Interviewer: The target is a bacterial MmcQ/YjbR family DNA-binding protein: MNEKALRQLTAAWPGVEAGTKWEDDLVFTVAGKMFCVTCLRGPQQGSISFKVEDERFLEFTGRPGFIPAPYLARAHWVQIASAKPLPATELRELIRRSYELVRAKLPKKTQRELAD

The starting design is a 68-residue minibinder: NIQKLFEKVEKKVIDLLKKGEEEKAVEYVKQFENDKELMKALKMSAGYPEAETPEELVKEYKKELKNQ

Predicted structure:
Amino acid sequence: MNEKALRQLTAAWPGVEAGTKWEDDLVFTVAGKMFCVTCLRGPQQGSISFKVEDERFLEFTGRPGFIPAPYLARAHWVQIASAKPLPATELRELIRRSYELVRAKLPKKTQRELAD
Amino acid sequence: NIQKLFEKVEKKVIDLLKKGEEEKAVEYVKQFENDKELMKALKMSAGYPEAETPEELVKEYKKELKNQ
């Protein structure tokens, strides 16, 4: 899944913004909080990082091709490399779940505003 | 070795905040404000890429700790 596909997947999700950060990362946020990051250039090009449920973090990092996301392991983010053969449907579901997890931790007022 | 430096800095910021020493945490982060790679790592760790100052970054860590 590339930059174009990620933008298309998330475009209709309430409160999503996407922007290039730190020169080489495309960062997706909901109300300013990150839920998905993909590396556009360099040695990690094509990697995708996202949040998983706290109780499933060890389950995911025990799977081949999933590692704790750099700098984000404390928050239970995982990263997959561009060469990882993950079905597109599963990847879309995991990214959607990350958005839901991050959105659910926003202040309740913010969550209500996103629904409107 | 950016990973080791990040882990040290993150741990100290969190420890200071748990002691209620927010101003000291800000002063500590200011020592690194010109280290682009470390600041990127801290912004990612806080989950808020729009943090532009050490004060904003520490405030986001404080919010994150309150939500545990």
């Amino acid at each position: 899944m590339n930059e174009k596909a990620l933008r298309q997947l998330t475009a209709a999700w309430p409160g999503v913004e996407a922007g290039t950060k730190w020169e080489d990362d495309l960062v997706f946020t909901v109300a300013g909080k990150m839920f998905c990051v993909t590396c556009l250039r360099g040695p990690q090009q094509g990697s995708i990082s996202f949040k998983v449920e706290d109780e499933r973090f060890l389950e995911f990092t025990g799977r081949p091709g999933f590692i704790p996301a750099p700098y984000l392991a404390r928050a239970h983010w995982v990263q997959i490399a561009s060469a990882k053969p993950l079905p597109a449907t599963e990847l879309r579901e995991l990214i959607r779940r990350s958005y839901e997890l991050v959105r659910a931790k926003l202040p309740k007022k913010t969550q209500r505003e996103l629904a409107d | 070795n950016i990973q080791k430096l990040f882990e040290k800095v993150e741990k100290k910021v969190i420890d200071l905040l748990k002691k209620g020493e927010e101003e000291k945490a800000v002063e500590y982060v200011k020592q690194f404000e010109n280290d682009k790679e470390l600041m990127k790592a801290l912004k990612m760790s806080a989950g808020y890429p729009e943090a532009e100052t050490p004060e904003e970054l520490v405030k986001e860590y404080k919010k994150e700790l309150k939500n545990q």

How does it sit?

Designer: The structures and outcomes here are all computed predictions, not measurements. Binder helices 1 and 3 meet target Y71 through Q3, F6 and A41, while binder E10, I14, S45 and E64 surround target R74. Binder K40 and M44 lean against target W22. In the loop after helix 3, G47 hydrogen-bonds to target M34, backbone to backbone.

Interviewer: What do the binder swaps F6D, S45W and G47V do?

Designer: Predicted affinity falls sharply. No reliable pose emerges, so the cause is uncertain, but the mutant gives up the ring against target Y71 and the hydroxyl bonded to target R74.

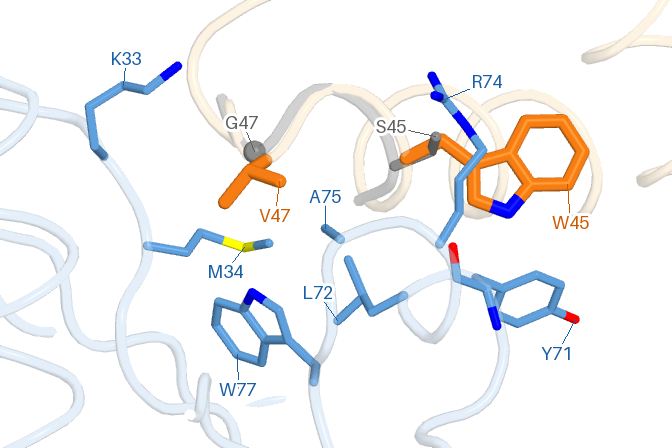
G47V and S45W near target M34, Y71 and R74, with old side chains gray, new ones orange and target residues blue. In every panel, a dashed line is a polar contact in that particular model; the text goes by what most predictions agree on, which may be fewer bonds.

Interviewer: And F6I, K40H and E50K?

Designer: That mutant ranks far lower, again without a trustworthy pose. Originally K40 pairs with target D25 and E50 with target K21, so spoiling those charge matches may contribute.

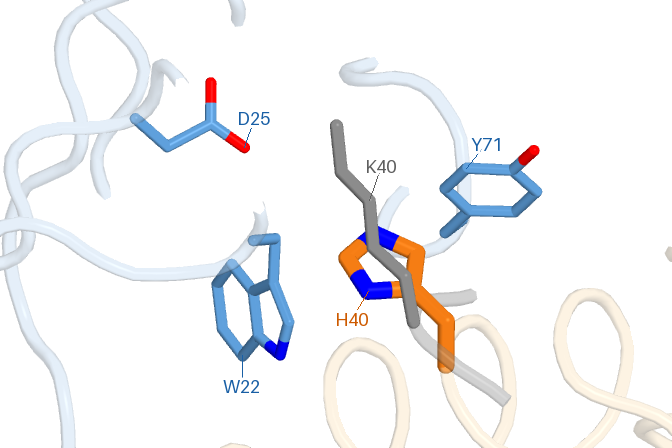
K40H beside target W22, D25 and Y71.

Interviewer: What about Q3M with S45F?

Designer: Predicted affinity is lower. F45 rests against target R74 instead of hydrogen-bonding to it, and binder E10, I14 and E64 lose contacts with that arginine. The ring probably crowds the site.

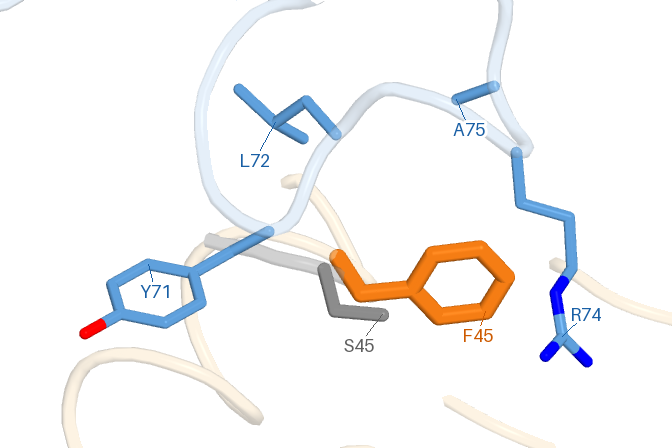
S45F among target Y71, L72, R74 and A75.

Interviewer: And Q3M with E50D?

Designer: Predicted affinity rises, making this the current lead. The nonpolar M3 reaches target P70 as well as Y71, D50 keeps the salt bridge to target K21, and S45 adds a backbone hydrogen bond to target R74. Either swap could be responsible.

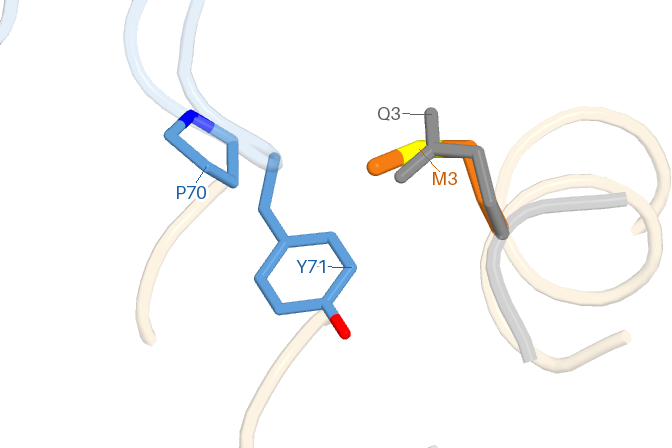
Q3M beside target P70 and Y71.

Interviewer: How about S45F, G47E and Y61D?

Designer: The predicted effect is strongly negative, with no dependable pose. Larger side chains at 45 and 47 may disrupt the hydrogen bonds to target R74 and M34, though Y61D could also matter.

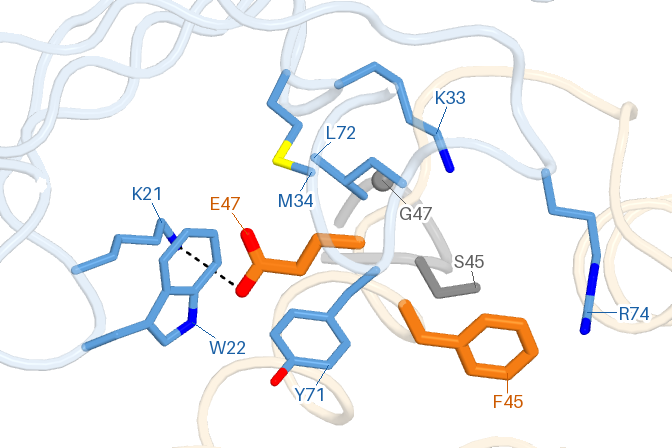
G47E and S45F near target K33, M34 and R74.

Interviewer: What comes of I14L, A46V and E52D?

Designer: The mutant ranks higher and becomes the current lead. L14 still touches target R74, V46 keeps its backbone bond to target K33, and Y48 now meets that lysine too. D52 has no steady partner and other contacts disappear, so the gain is not clearly explained.

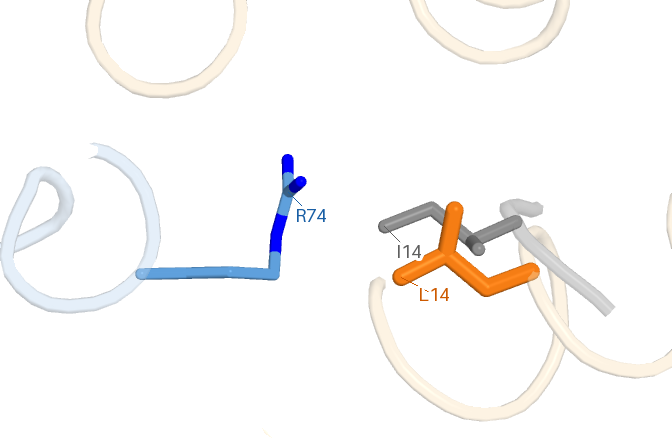
I14L beside target R74.

Interviewer: And E7L with E10D, in helix 1?

Designer: Predicted affinity is much lower. The shorter D10 still pairs with target R74 but no longer lies against it, and L7 finds no steady partner. The binder shifts, losing the backbone bonds to target K33 and M34.

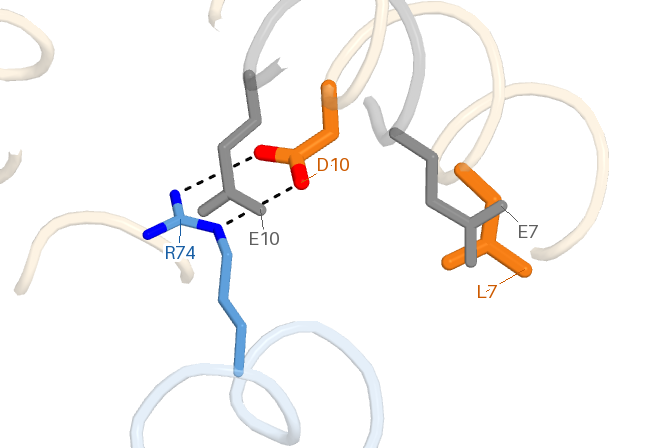
E10D and E7L with target R74.

Interviewer: What about F6W, G47S and E64H?

Designer: Predicted affinity falls steeply. S47 keeps the bond to target M34, but H64 loses the salt bridge to target R74. W6 stays on target Y71 while M3 comes away, perhaps displaced by the larger ring.

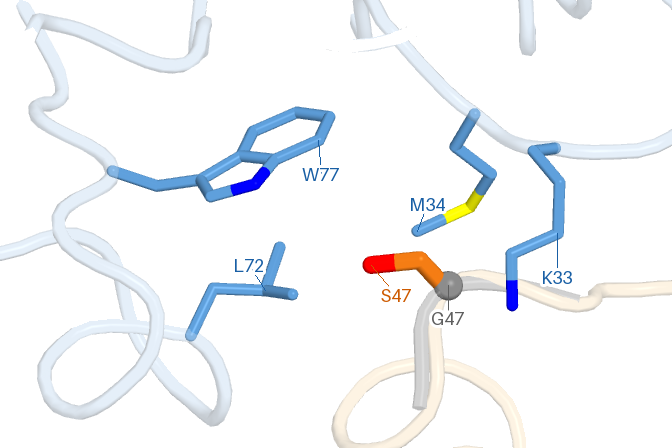
G47S among target K33, M34, L72 and W77.

Interviewer: And K43Q with K66E?

Designer: The predicted effect is positive, and both swaps join the current lead. Q43 hydrogen-bonds to target W22, where lysine only made contact. P49 gains a backbone bond and D52 a salt bridge to target K21, though V46 loses its bond to target K33. E66 has no steady target contact, so Q43 seems the likelier contributor, but nothing isolates it.

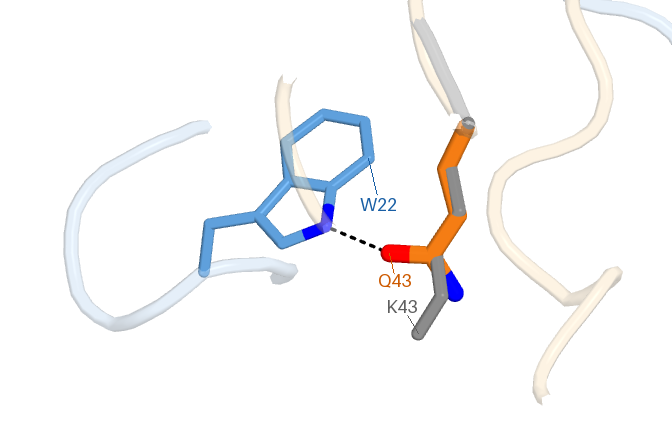
K43Q beside target W22.

Interviewer: What happens with F6W and G47W?

Designer: That ranks far lower. W47 keeps its backbone bond and reaches new target residues, including W77 and V102, but M3 and L14 lose their contacts. The added bulk may unseat helix 1.

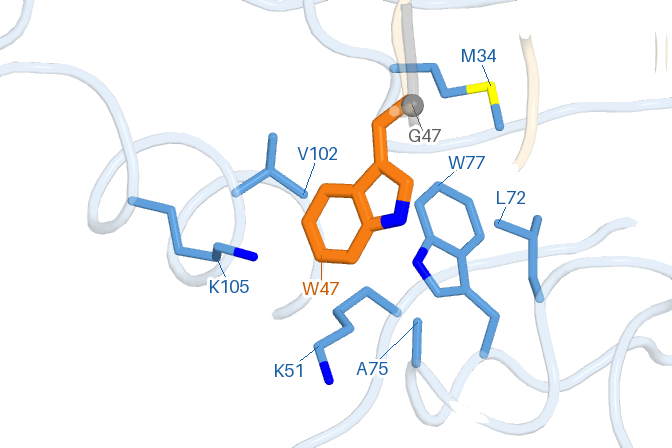
G47W among target M34, K51, W77, V102 and K105.

Interviewer: How do E10D and P49E fare?

Designer: Predicted affinity falls. P49 nestles among target K21, W22, T29 and M34; glutamate abandons that tryptophan and methionine and approaches target E17, which probably repels it. D10 retains its salt bridge but may share the blame.

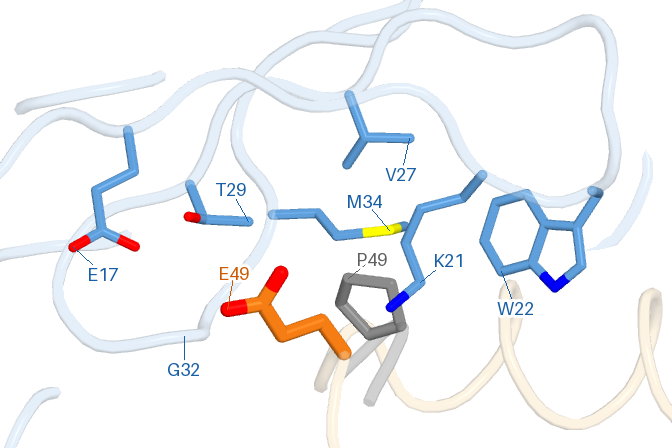
P49E near target E17, K21, W22, T29 and G32.

Interviewer: And E37P with P49S?

Designer: The predicted effect is negative. S49 loses the contact with target T29 and the backbone bond to target K21. Position 37 has no steady partner, but proline there might disturb helix 3.

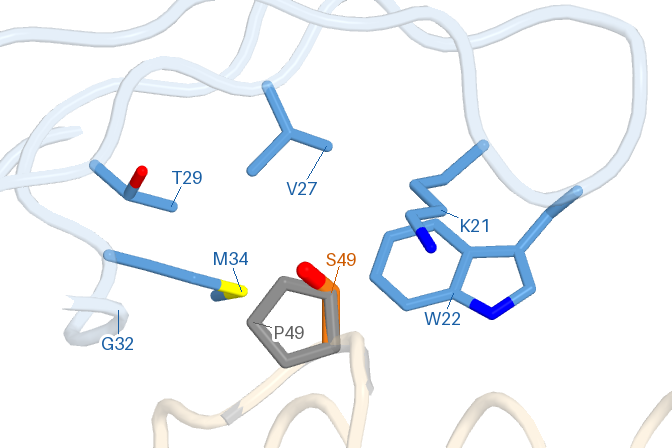
P49S among target K21, W22, T29 and M34.

Interviewer: What about A41L, M44K and D50E?

Designer: Predicted affinity is far lower. M44 lies among target W22, Y71 and L72; lysine leaves the latter pair and bridges to target D25, which loses binder K40. That nonpolar patch probably suits a charge poorly. L41 still meets target Y71, while E50 only grazes target K21.

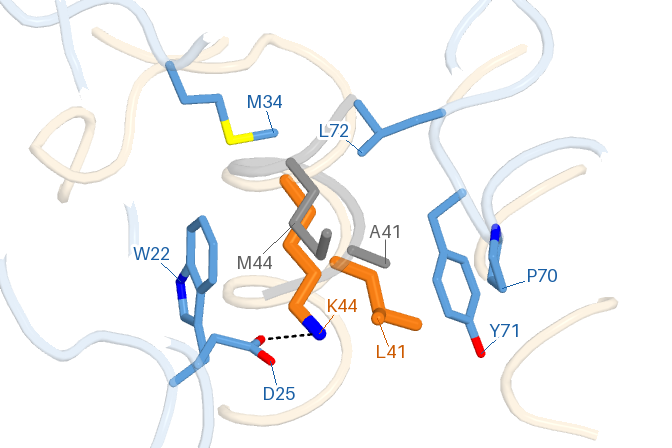
M44K and A41L near target W22, D25, Y71 and L72.

Interviewer: And M3K, E10I and A51S?

Designer: This mutant ranks lower. K3 lets go of target P70 and Y71, and S51 has no steady contact. I10 touches target R74 but cannot pair with its charge; binder E7 takes up that role, while the bridge from E64 to the arginine is lost.

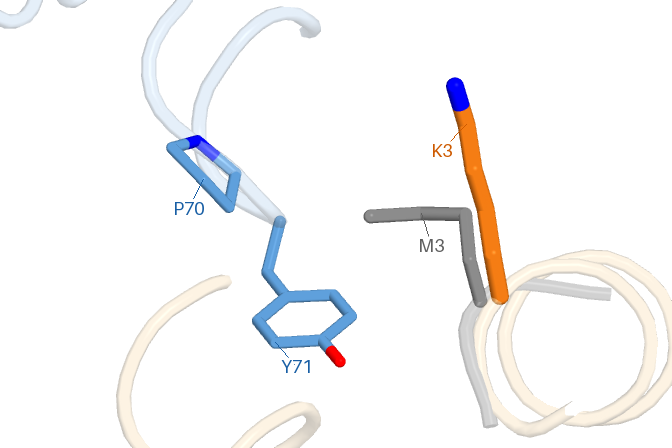
M3K with target P70 and Y71.

Interviewer: What do F6E and Y61L do?

Designer: Predicted affinity falls a long way. E6 leaves target Y71 for a salt bridge with target R74, apparently a poor substitute for aromatic contact. L61 loses only a glancing touch with that arginine.

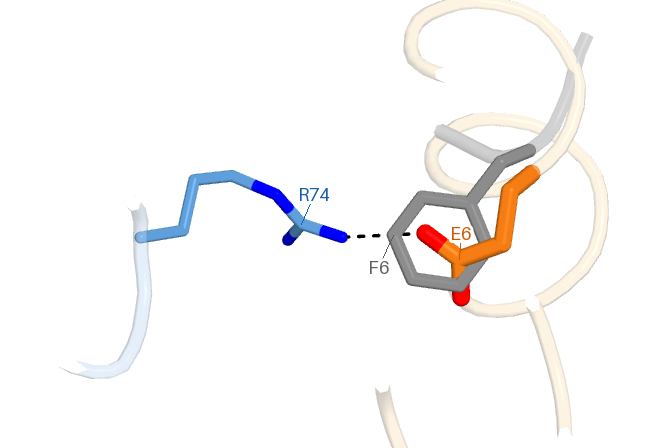
F6E near target R74, with the old binder laid onto the new pose.

Interviewer: How about F6Y, E10Q and Y61H?

Designer: The predicted effect is strongly negative. Y6 stays against target Y71 and even hydrogen-bonds to its backbone, but neutral Q10 scarcely reaches target R74, which also loses binder L14 and E64. Those losses plausibly outweigh the new bond.

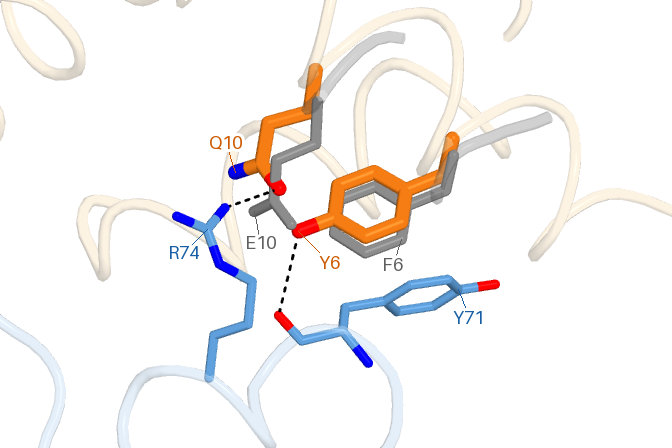
F6Y and E10Q beside target Y71 and R74.

Interviewer: And F6Q with M44F?

Designer: It ranks much lower. F44 keeps methionine's partners and adds target M34. However, Q6 trades ring contact with target Y71 for a bond to its backbone, and M3 and L14 disengage, suggesting helix 1 sits less well.

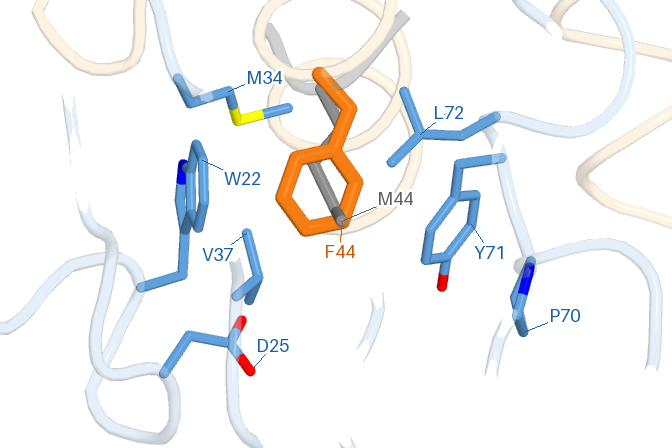
M44F among target W22, M34, Y71 and L72.

Interviewer: Which design is best overall?

Designer: The current lead, carrying Q3M, I14L, K43Q, A46V, E50D, E52D and K66E. Its predicted affinity is far higher than the starting design's, and its interface is modelled with confidence. Its sequence is: NIMKLFEKVEKKVLDLLKKGEEEKAVEYVKQFENDKELMKALQMSVGYPDADTPEELVKEYKKELENQ

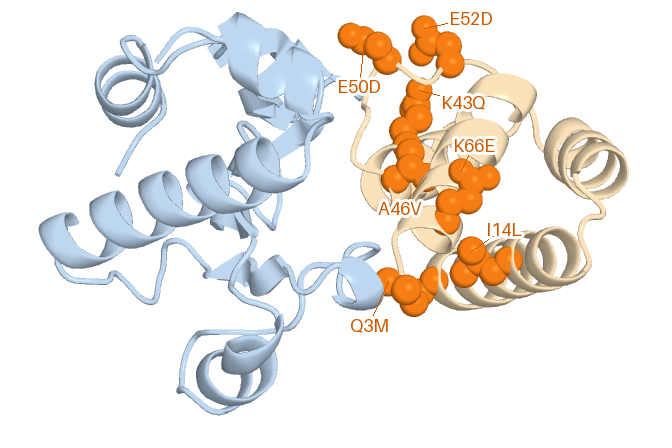
The final complex, with the target pale blue, the binder pale orange and side chains that differ from the start as orange spheres.

Interviewer: So what does this target want from a binder?

Designer: The swaps come in groups, so individual preferences are inferences. The predictions favor nonpolar side chains around target Y71: methionine at binder positions 3 and 44, and phenylalanine at 6. Around target R74, they favor glutamates at 10 and 64, a small hydrogen-bonding serine at 45 and an aliphatic residue at 14. Binder K40 supplies a positive charge for target D25, and Q43 an amide for target W22. In the loop, they favor glycine at 47, proline at 49 and acidic side chains facing target K21.

They disfavor replacing binder F6 or G47, adding bulk at 45, placing charge at 3, 44 or 49, and shortening or neutralizing E10. New contacts seem to count for little when they cost the binder its hold around target Y71 and R74.